# Mutating a minibinder against FliS

The target is the flagellar export chaperone FliS from Quadrisphaera.

Target sequence: MRARFLQDGAAGASPQVMLLRLFDRLLADLARGAAGLRAGEREASHKALMNAQSILNALTVALDGSDWEAADNLRALYAFLLTELAQANVKQDAERVDACFAVVEPLRDAWNQAASSLVLPHTETSVQRSLPMGGMTA

Starting binder sequence: LSPRVEAALAHAPPEVRERLEAFLELGRAAANPDTPEDLRTQRAFLRAFDEFANNPRFLRERGEILLSDDYKDSEDARLFRELMASL

In silico complex, binder last:
Amino acid sequence: MRARFLQDGAAGASPQVMLLRLFDRLLADLARGAAGLRAGEREASHKALMNAQSILNALTVALDGSDWEAADNLRALYAFLLTELAQANVKQDAERVDACFAVVEPLRDAWNQAASSLVLPHTETSVQRSLPMGGMTA
Amino acid sequence: LSPRVEAALAHAPPEVRERLEAFLELGRAAANPDTPEDLRTQRAFLRAFDEFANNPRFLRERGEILLSDDYKDSEDARLFRELMASL
């Protein structure tokens, strides 16, 4: 449910929202992959895990050129996840996919919780806060 | 870290756990700043979020994923097309 994004009107198409939705998609593909492995549905699990790897590759690309020190932490985490998903597919190891899910979920939550403060009325957190008359009327 | 994350990292190099813990602490500070240093962390964290979300190569890679057969009819693909039309 993305009711918060609907409240903002345009938030559903912003680059920031799309990044968060991509994390949600990654989590969904990991869950589908694990379920498929447990059900012995190799083709479905393979497809879900390949989609998850594609998302992780795109997330890695998002870090290109960043001078933020924590970007190196994210690069290492994404590389680890990519390796783990490849191993999970080769070994048909659903628990390894669950482990990847457990690592991704708090990463997604960290972005989501911090991004919520961007929308909140913290007087010094956003450039858009310069419009005390509601911003939407202009 | 949760027991599930602890189990997930049991066979991982120790560096992976350390990097995850470091990132999550930045996220905690960004979401719930308690000190002036936390506020600086919040600003850097959110600036990076904006930078990653707007990275042109990332937008291109995301388009390749979302316009693929698996996703092209999804709500995410529709939102992506709206975003690209606004740029």

All structures, and all judgments of how a mutation affects binding, are computed rather than measured.

## Trial 1: F45N, L46E, A48V, R57Y

In binder helix 3, F45 rests against target W68, A110, W111 and A114, L46 against target A114 and L118, and A48 against target W68. R57, in helix 4, forms a salt bridge with target D64.

The predicted loss is large, and the starting design remains the baseline. The mutant cannot be placed reliably on the target. Putting polar groups against a hydrophobic surface is a plausible cause.

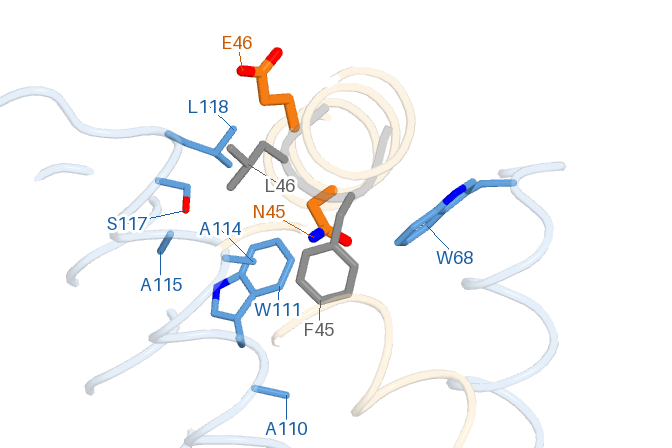
F45N and L46E, with old side chains in gray, new ones in orange, and target residues including W68, W111 and L118 in blue. Throughout, dashed lines are the polar contacts of just the one model drawn; the text counts only contacts that most of the models share.

## Trial 2: V5T, F49I, F52Q

Binder V5, in helix 1, touches target A102. In helix 3, F49 contacts target Q16, L19, L20, W111 and A115, while F52 contacts target A62, L63, S66, W68 and W111.

The result is a predicted gain, and this design becomes the baseline. T5 adds a hydrogen bond to the backbone of target A102. I49 retains target Q16, W111 and A115, and Q52 only target A62 and L63. Removing the bulky rings may let helix 2 settle closer, since binder F23 now reaches target A70 and A110.

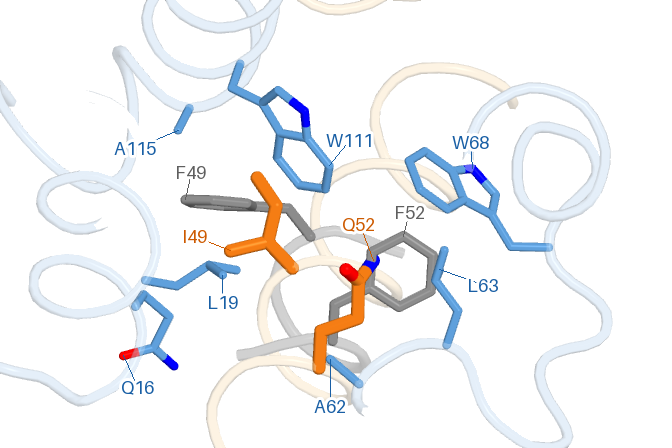
F52Q and F49I beside target Q16, A62, L63 and W111.

## Trial 3: F45L, A53R, N54Q

Along binder helix 3, F45 meets target W68, W111 and A114, A53 meets target P15, Q16 and L19, and N54 meets target P15.

A large predicted loss follows. L45 keeps those partners and adds target L118, but R53 retains only target P15, Q54 has no lasting contact, and the binder shifts. Arginine may be too large for the space alanine fills.

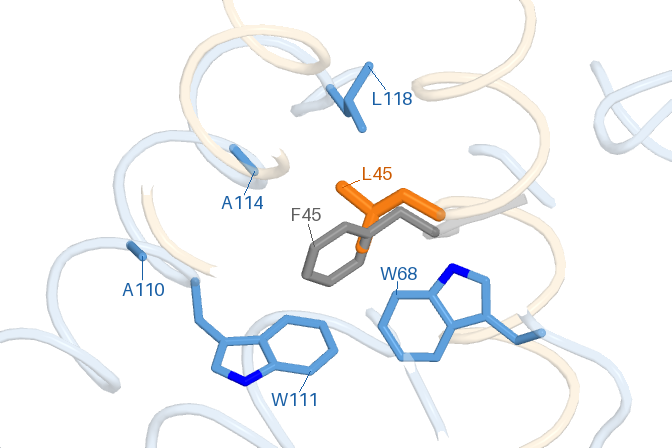
F45L with target W68, W111, A114 and L118.

## Trial 4: T5I, I49H, Q52I, E82Y

Binder T5 hydrogen-bonds to target A102, I49 touches target Q16, W111 and A115, and Q52 touches target A62 and L63. E82, in helix 5, has no stable partner.

Together the mutations give a predicted loss. I52 reaches target L19, W68 and W111, and Y82 finds target F5, but I5 lacks the hydrogen bond and H49 loses target A115. The added hydrophobic contact apparently fails to compensate.

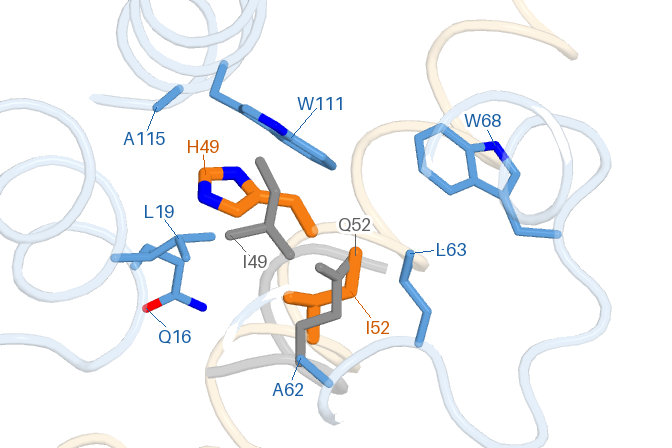
Q52I and I49H near target L19, W68, W111 and A115.

## Trial 5: F23V, L24Y, L46M, D76E

In binder helix 2, F23 nestles among target W68, A70, L74, L107, A110 and W111, and L24 touches target P106. L46 meets target L118, while D76, in helix 5, forms salt bridges with target R21 and R25.

This variant shows a predicted loss. Y24 and M46 keep the old partners, but V23 reaches only target L74 and L107, and E76 pairs its charge only with target R25. Valine probably leaves a hydrophobic pocket underfilled.

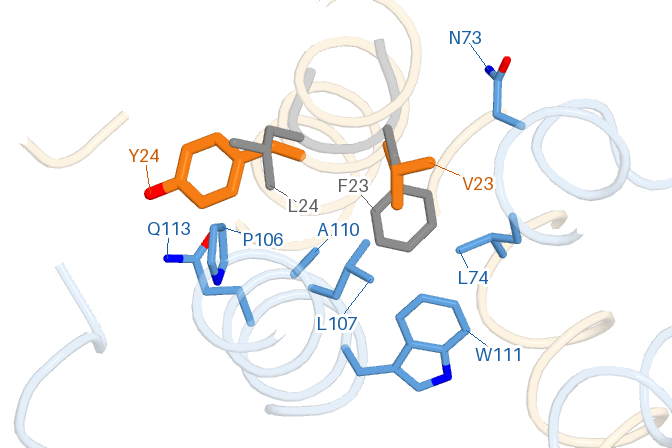
F23V and L24Y with target L74, P106, L107 and W111.

## Trial 6: V16I, E61A, R62L, L87R

Binder V16, in helix 2, touches target F80. In helix 4, E61 lies against target A58 and V61, and R62 against target M18 and L22, hydrogen-bonding to the methionine's backbone. The terminal L87 has no stable contact.

The predicted gain is large, and the baseline takes on all four mutations. I16 keeps target F80, A61 keeps target A58, L62 keeps target M18 and L22, and R87 grazes target P15. Added contacts do not explain the gain. Uncharged side chains on helix 4 may cost less to bury against this nonpolar surface, though no mutation is tested alone.

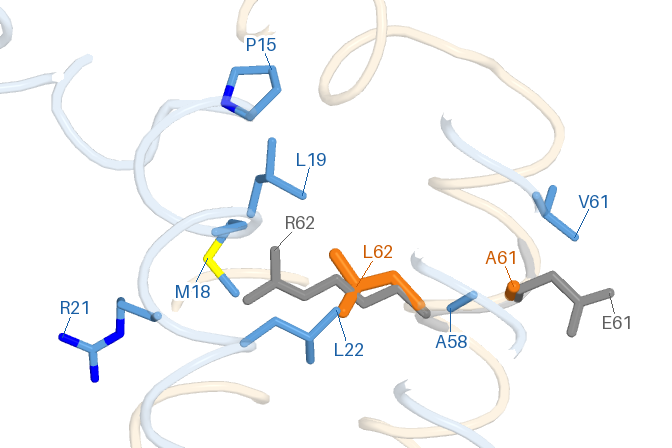
R62L and E61A facing target M18, L22, A58 and V61.

## Trial 7: F45M, L46A, R47I, Q52R

In binder helix 3, F45 contacts target W68, W111 and A114, L46 target L118, and Q52 target A62 and L63. R47 has no lasting partner.

The outcome is a predicted loss. M45 and A46 preserve the old contacts, I47 brushes target P121, and R52 hydrogen-bonds to the backbone of target A62 and D64. However, binder I49 loses target A115, suggesting a poorer fit nearby.

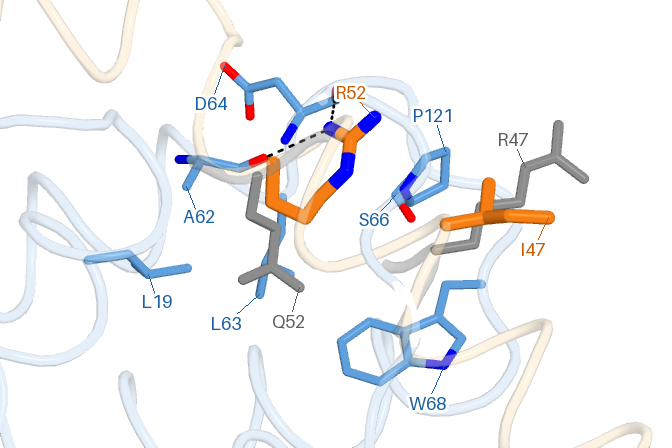
Q52R and R47I with target A62, D64 and P121.

## Trial 8: L46F, R57H, D76E, L79A

Binder L46 touches target L118. R57 pairs with target D64, and D76 with target R21 and R25. L79, in helix 5, rests on target A13, M18 and R21.

These mutations bring a predicted loss. F46 adds target S117, but H57 and E76 form no salt bridges, and A79 only skims target M18. The lost charge pairing and thinner packing probably both matter.

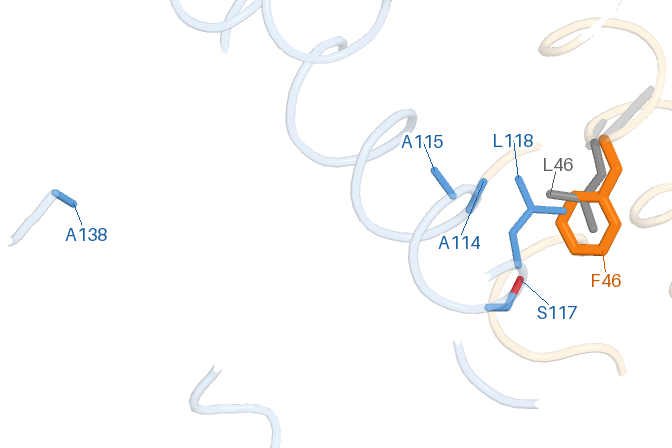
L46F beside target S117 and L118.

## Trial 9: L62A, F80W, E82R, L83K

Binder L62 covers target M18 and L22. In binder helix 5, F80 grazes target M18, E82 has no stable partner, and L83 lies along target A13, S14 and P15.

A loss is predicted. W80 engages target M18, R82 remains unpartnered, and K83 hydrogen-bonds to the target backbone from A11 to A13. Yet K83 gives up target S14 and P15, and A62 scarcely reaches the target, so reduced nonpolar coverage is a likely cause.

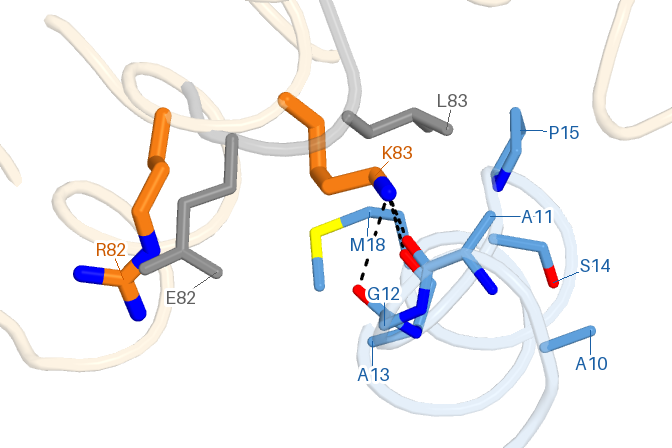
L83K and E82R near target A11, G12, A13 and P15.

## Trial 10: T5L, A31L, D76N, E82D

Binder T5 hydrogen-bonds to target A102, and A31, in helix 2, touches target Q113. D76 bridges target R21 and R25, while E82 makes no lasting contact.

The combination yields a predicted loss. L31 keeps its partner and D82 finds none. L5 moves to target V103 without a hydrogen bond, and neutral N76 only hydrogen-bonds to target R21. Weaker polar interactions at both sites could account for the result.

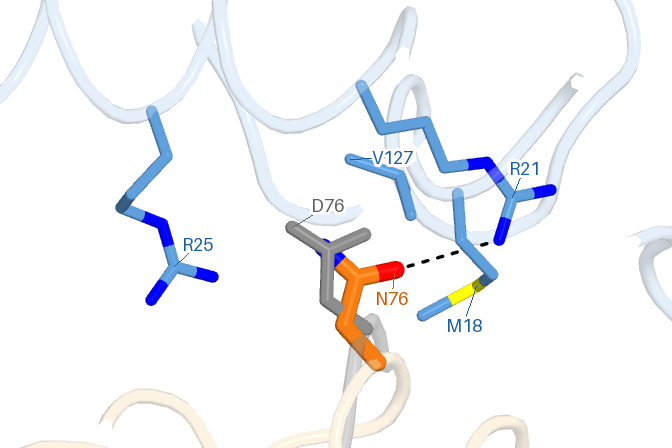
D76N with target R21 and R25.

## Trial 11: L26N, G27V, F58L, L62Y

In binder helix 2, L26 touches target E69 and A70, and G27 skims target A110 and A114. In helix 4, F58 sits among target L19, L22, A58 and A62, and L62 covers target M18 and L22.

Here the predicted loss is large. N26 hydrogen-bonds to target E69, V27 meets target A110, and Y62 keeps leucine's partners, but L58 misses target L19 and L22. Leucine may be too short there, while V27 may crowd the interface, as binder F23 and A30 also lose contacts.

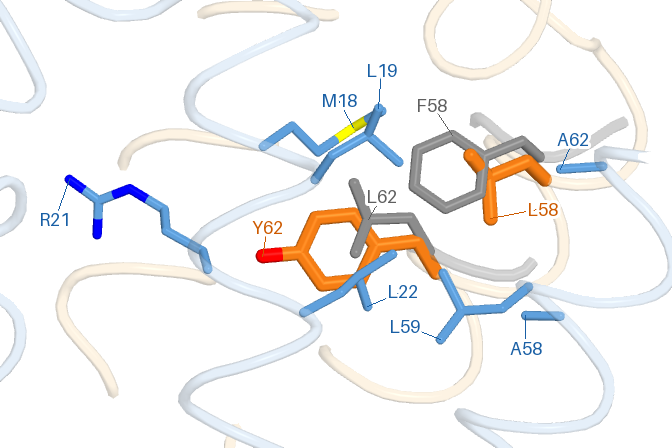
F58L and L62Y among target M18, L19, L22 and A58.

## Trial 12: A12S, F45Q, Q52F, I65E

Binder A12, in a loop, touches target F80. F45 meets target W68, W111 and A114, Q52 meets target A62 and L63, and I65, in helix 4, meets target S54 and I55.

The trial ends in a large predicted loss. S12 keeps its partner and the restored F52 regains target W68 and W111. However, Q45 loses target W111, and E65 trades target I55 for a hydrogen bond to target S54. Polar groups probably suit positions 45 and 65 poorly.

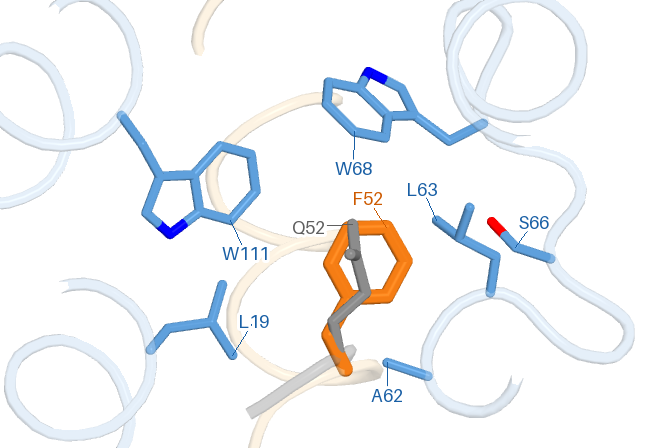
Q52F with target A62, L63, W68 and W111.

## Trial 13: A12Y, D50L, R57D, L83K

Binder A12 touches target F80, and D50, in helix 3, hydrogen-bonds to target Q16. R57 pairs with target D64, and L83 lies along target A13 to P15.

The prediction is a loss. Y12 adds target V103, but L50 cannot make the hydrogen bond, and K83 again leaves target S14 and P15. D57 puts a negative charge near target D64, probably turning attraction into repulsion.

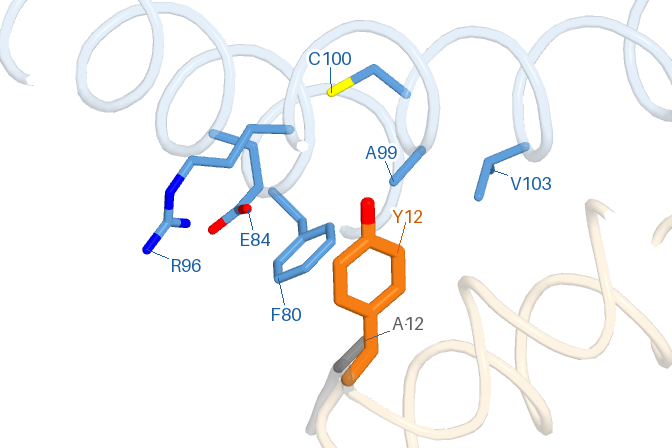
A12Y beside target F80 and V103.

## Trial 14: T5S, A8P, F58L, Y71G

In binder helix 1, T5 hydrogen-bonds to target A102 and A8 touches target A99. F58 contacts target L19, L22, A58 and A62. The loop residue Y71 leans on target R25 and hydrogen-bonds to target D29 and N51.

A predicted loss results. S5 and G71 have no stable contacts, L58 again misses target L19 and L22, and binder D70 loses its hydrogen bond to target N51. P8 adds target A102, but proline may strain the helix, just as glycine may loosen the loop.

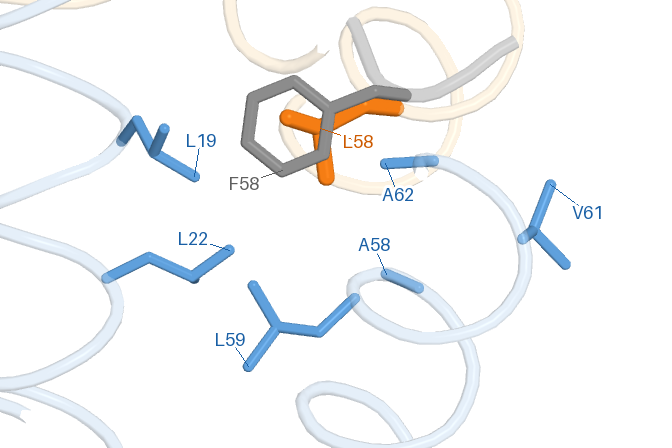
F58L with target L19, L22, A58 and A62.

## Trial 15: L24V, N54F, L79I

Binder L24 touches target P106, N54 touches target P15, and L79 touches target A13, M18 and R21.

This set produces a predicted loss. F54 adds target Q16, but V24 only brushes the target and I79 loses target R21. Side chains that branch close to the backbone may lack leucine's reach at these sites.

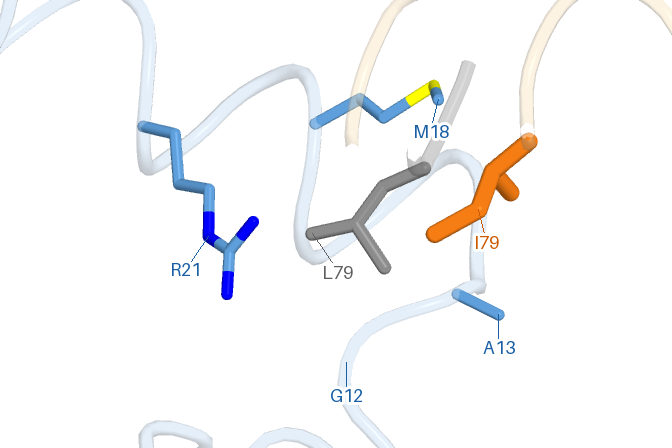
L79I near target A13, M18 and R21.

## Trial 16: Q52M, F58N, E82Q, R87G

Binder Q52 contacts target A62 and L63, and F58 contacts target L19, L22, A58 and A62. E82 has no stable partner, and R87 grazes target P15.

The mutant suffers a large predicted loss. M52 reaches target L19 and W111, while Q82 and G87 make little or no contact. N58 retains only target A62, and neighboring R57 loses its salt bridge. Replacing the ring with a small amide probably unseats this end of helix 4.

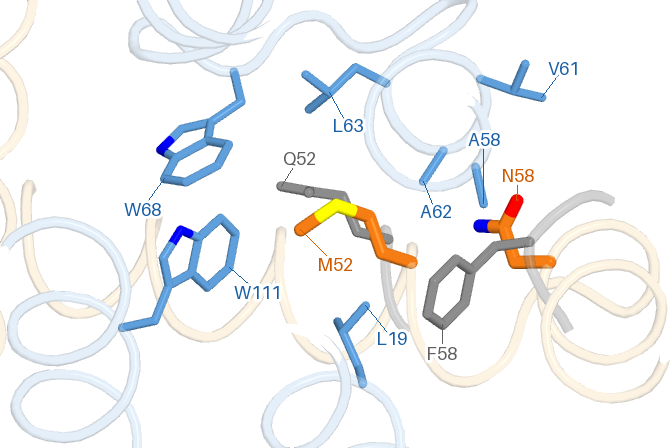
Q52M and F58N among target L19, A58, A62 and W111.

## What FliS wants from a binder

The best design comes from trial 6. It carries V5T, V16I, F49I, F52Q, E61A, R62L and L87R, for a large predicted gain over the start.

Final binder sequence: LSPRTEAALAHAPPEIRERLEAFLELGRAAANPDTPEDLRTQRAFLRAIDEQANNPRFLRALGEILLSDDYKDSEDARLFRELMASR

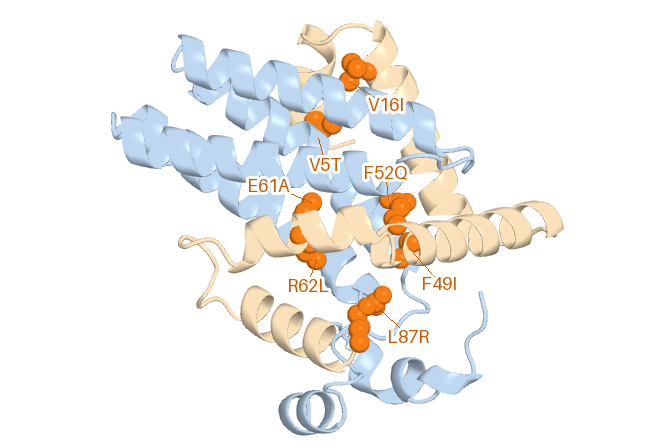
The final complex, with the target pale blue, the binder pale orange, and side chains that differ from the start as orange spheres.

Because the mutations come in groups, preferences at single positions are inferences. The predictions favor phenylalanine at binder positions 23 and 45, around target W68 and W111, and at 58, against target L19 and L22. Around these rings they favor the binder's aliphatic I49, L62, I65, L79 and L83, with small residues at 53 and 61.

The favored polar residues have specific partners: binder T5 with the backbone of target A102, R57 with target D64, Y71 with target D29 and N51, and D76 with target R21 and R25.

The predictions argue against shrinking the central rings, placing charges on nonpolar patches and breaking the salt bridges. Extra contact alone is a poor guide: the best design has glutamine at position 52, although every alternative tried there touches more of the target.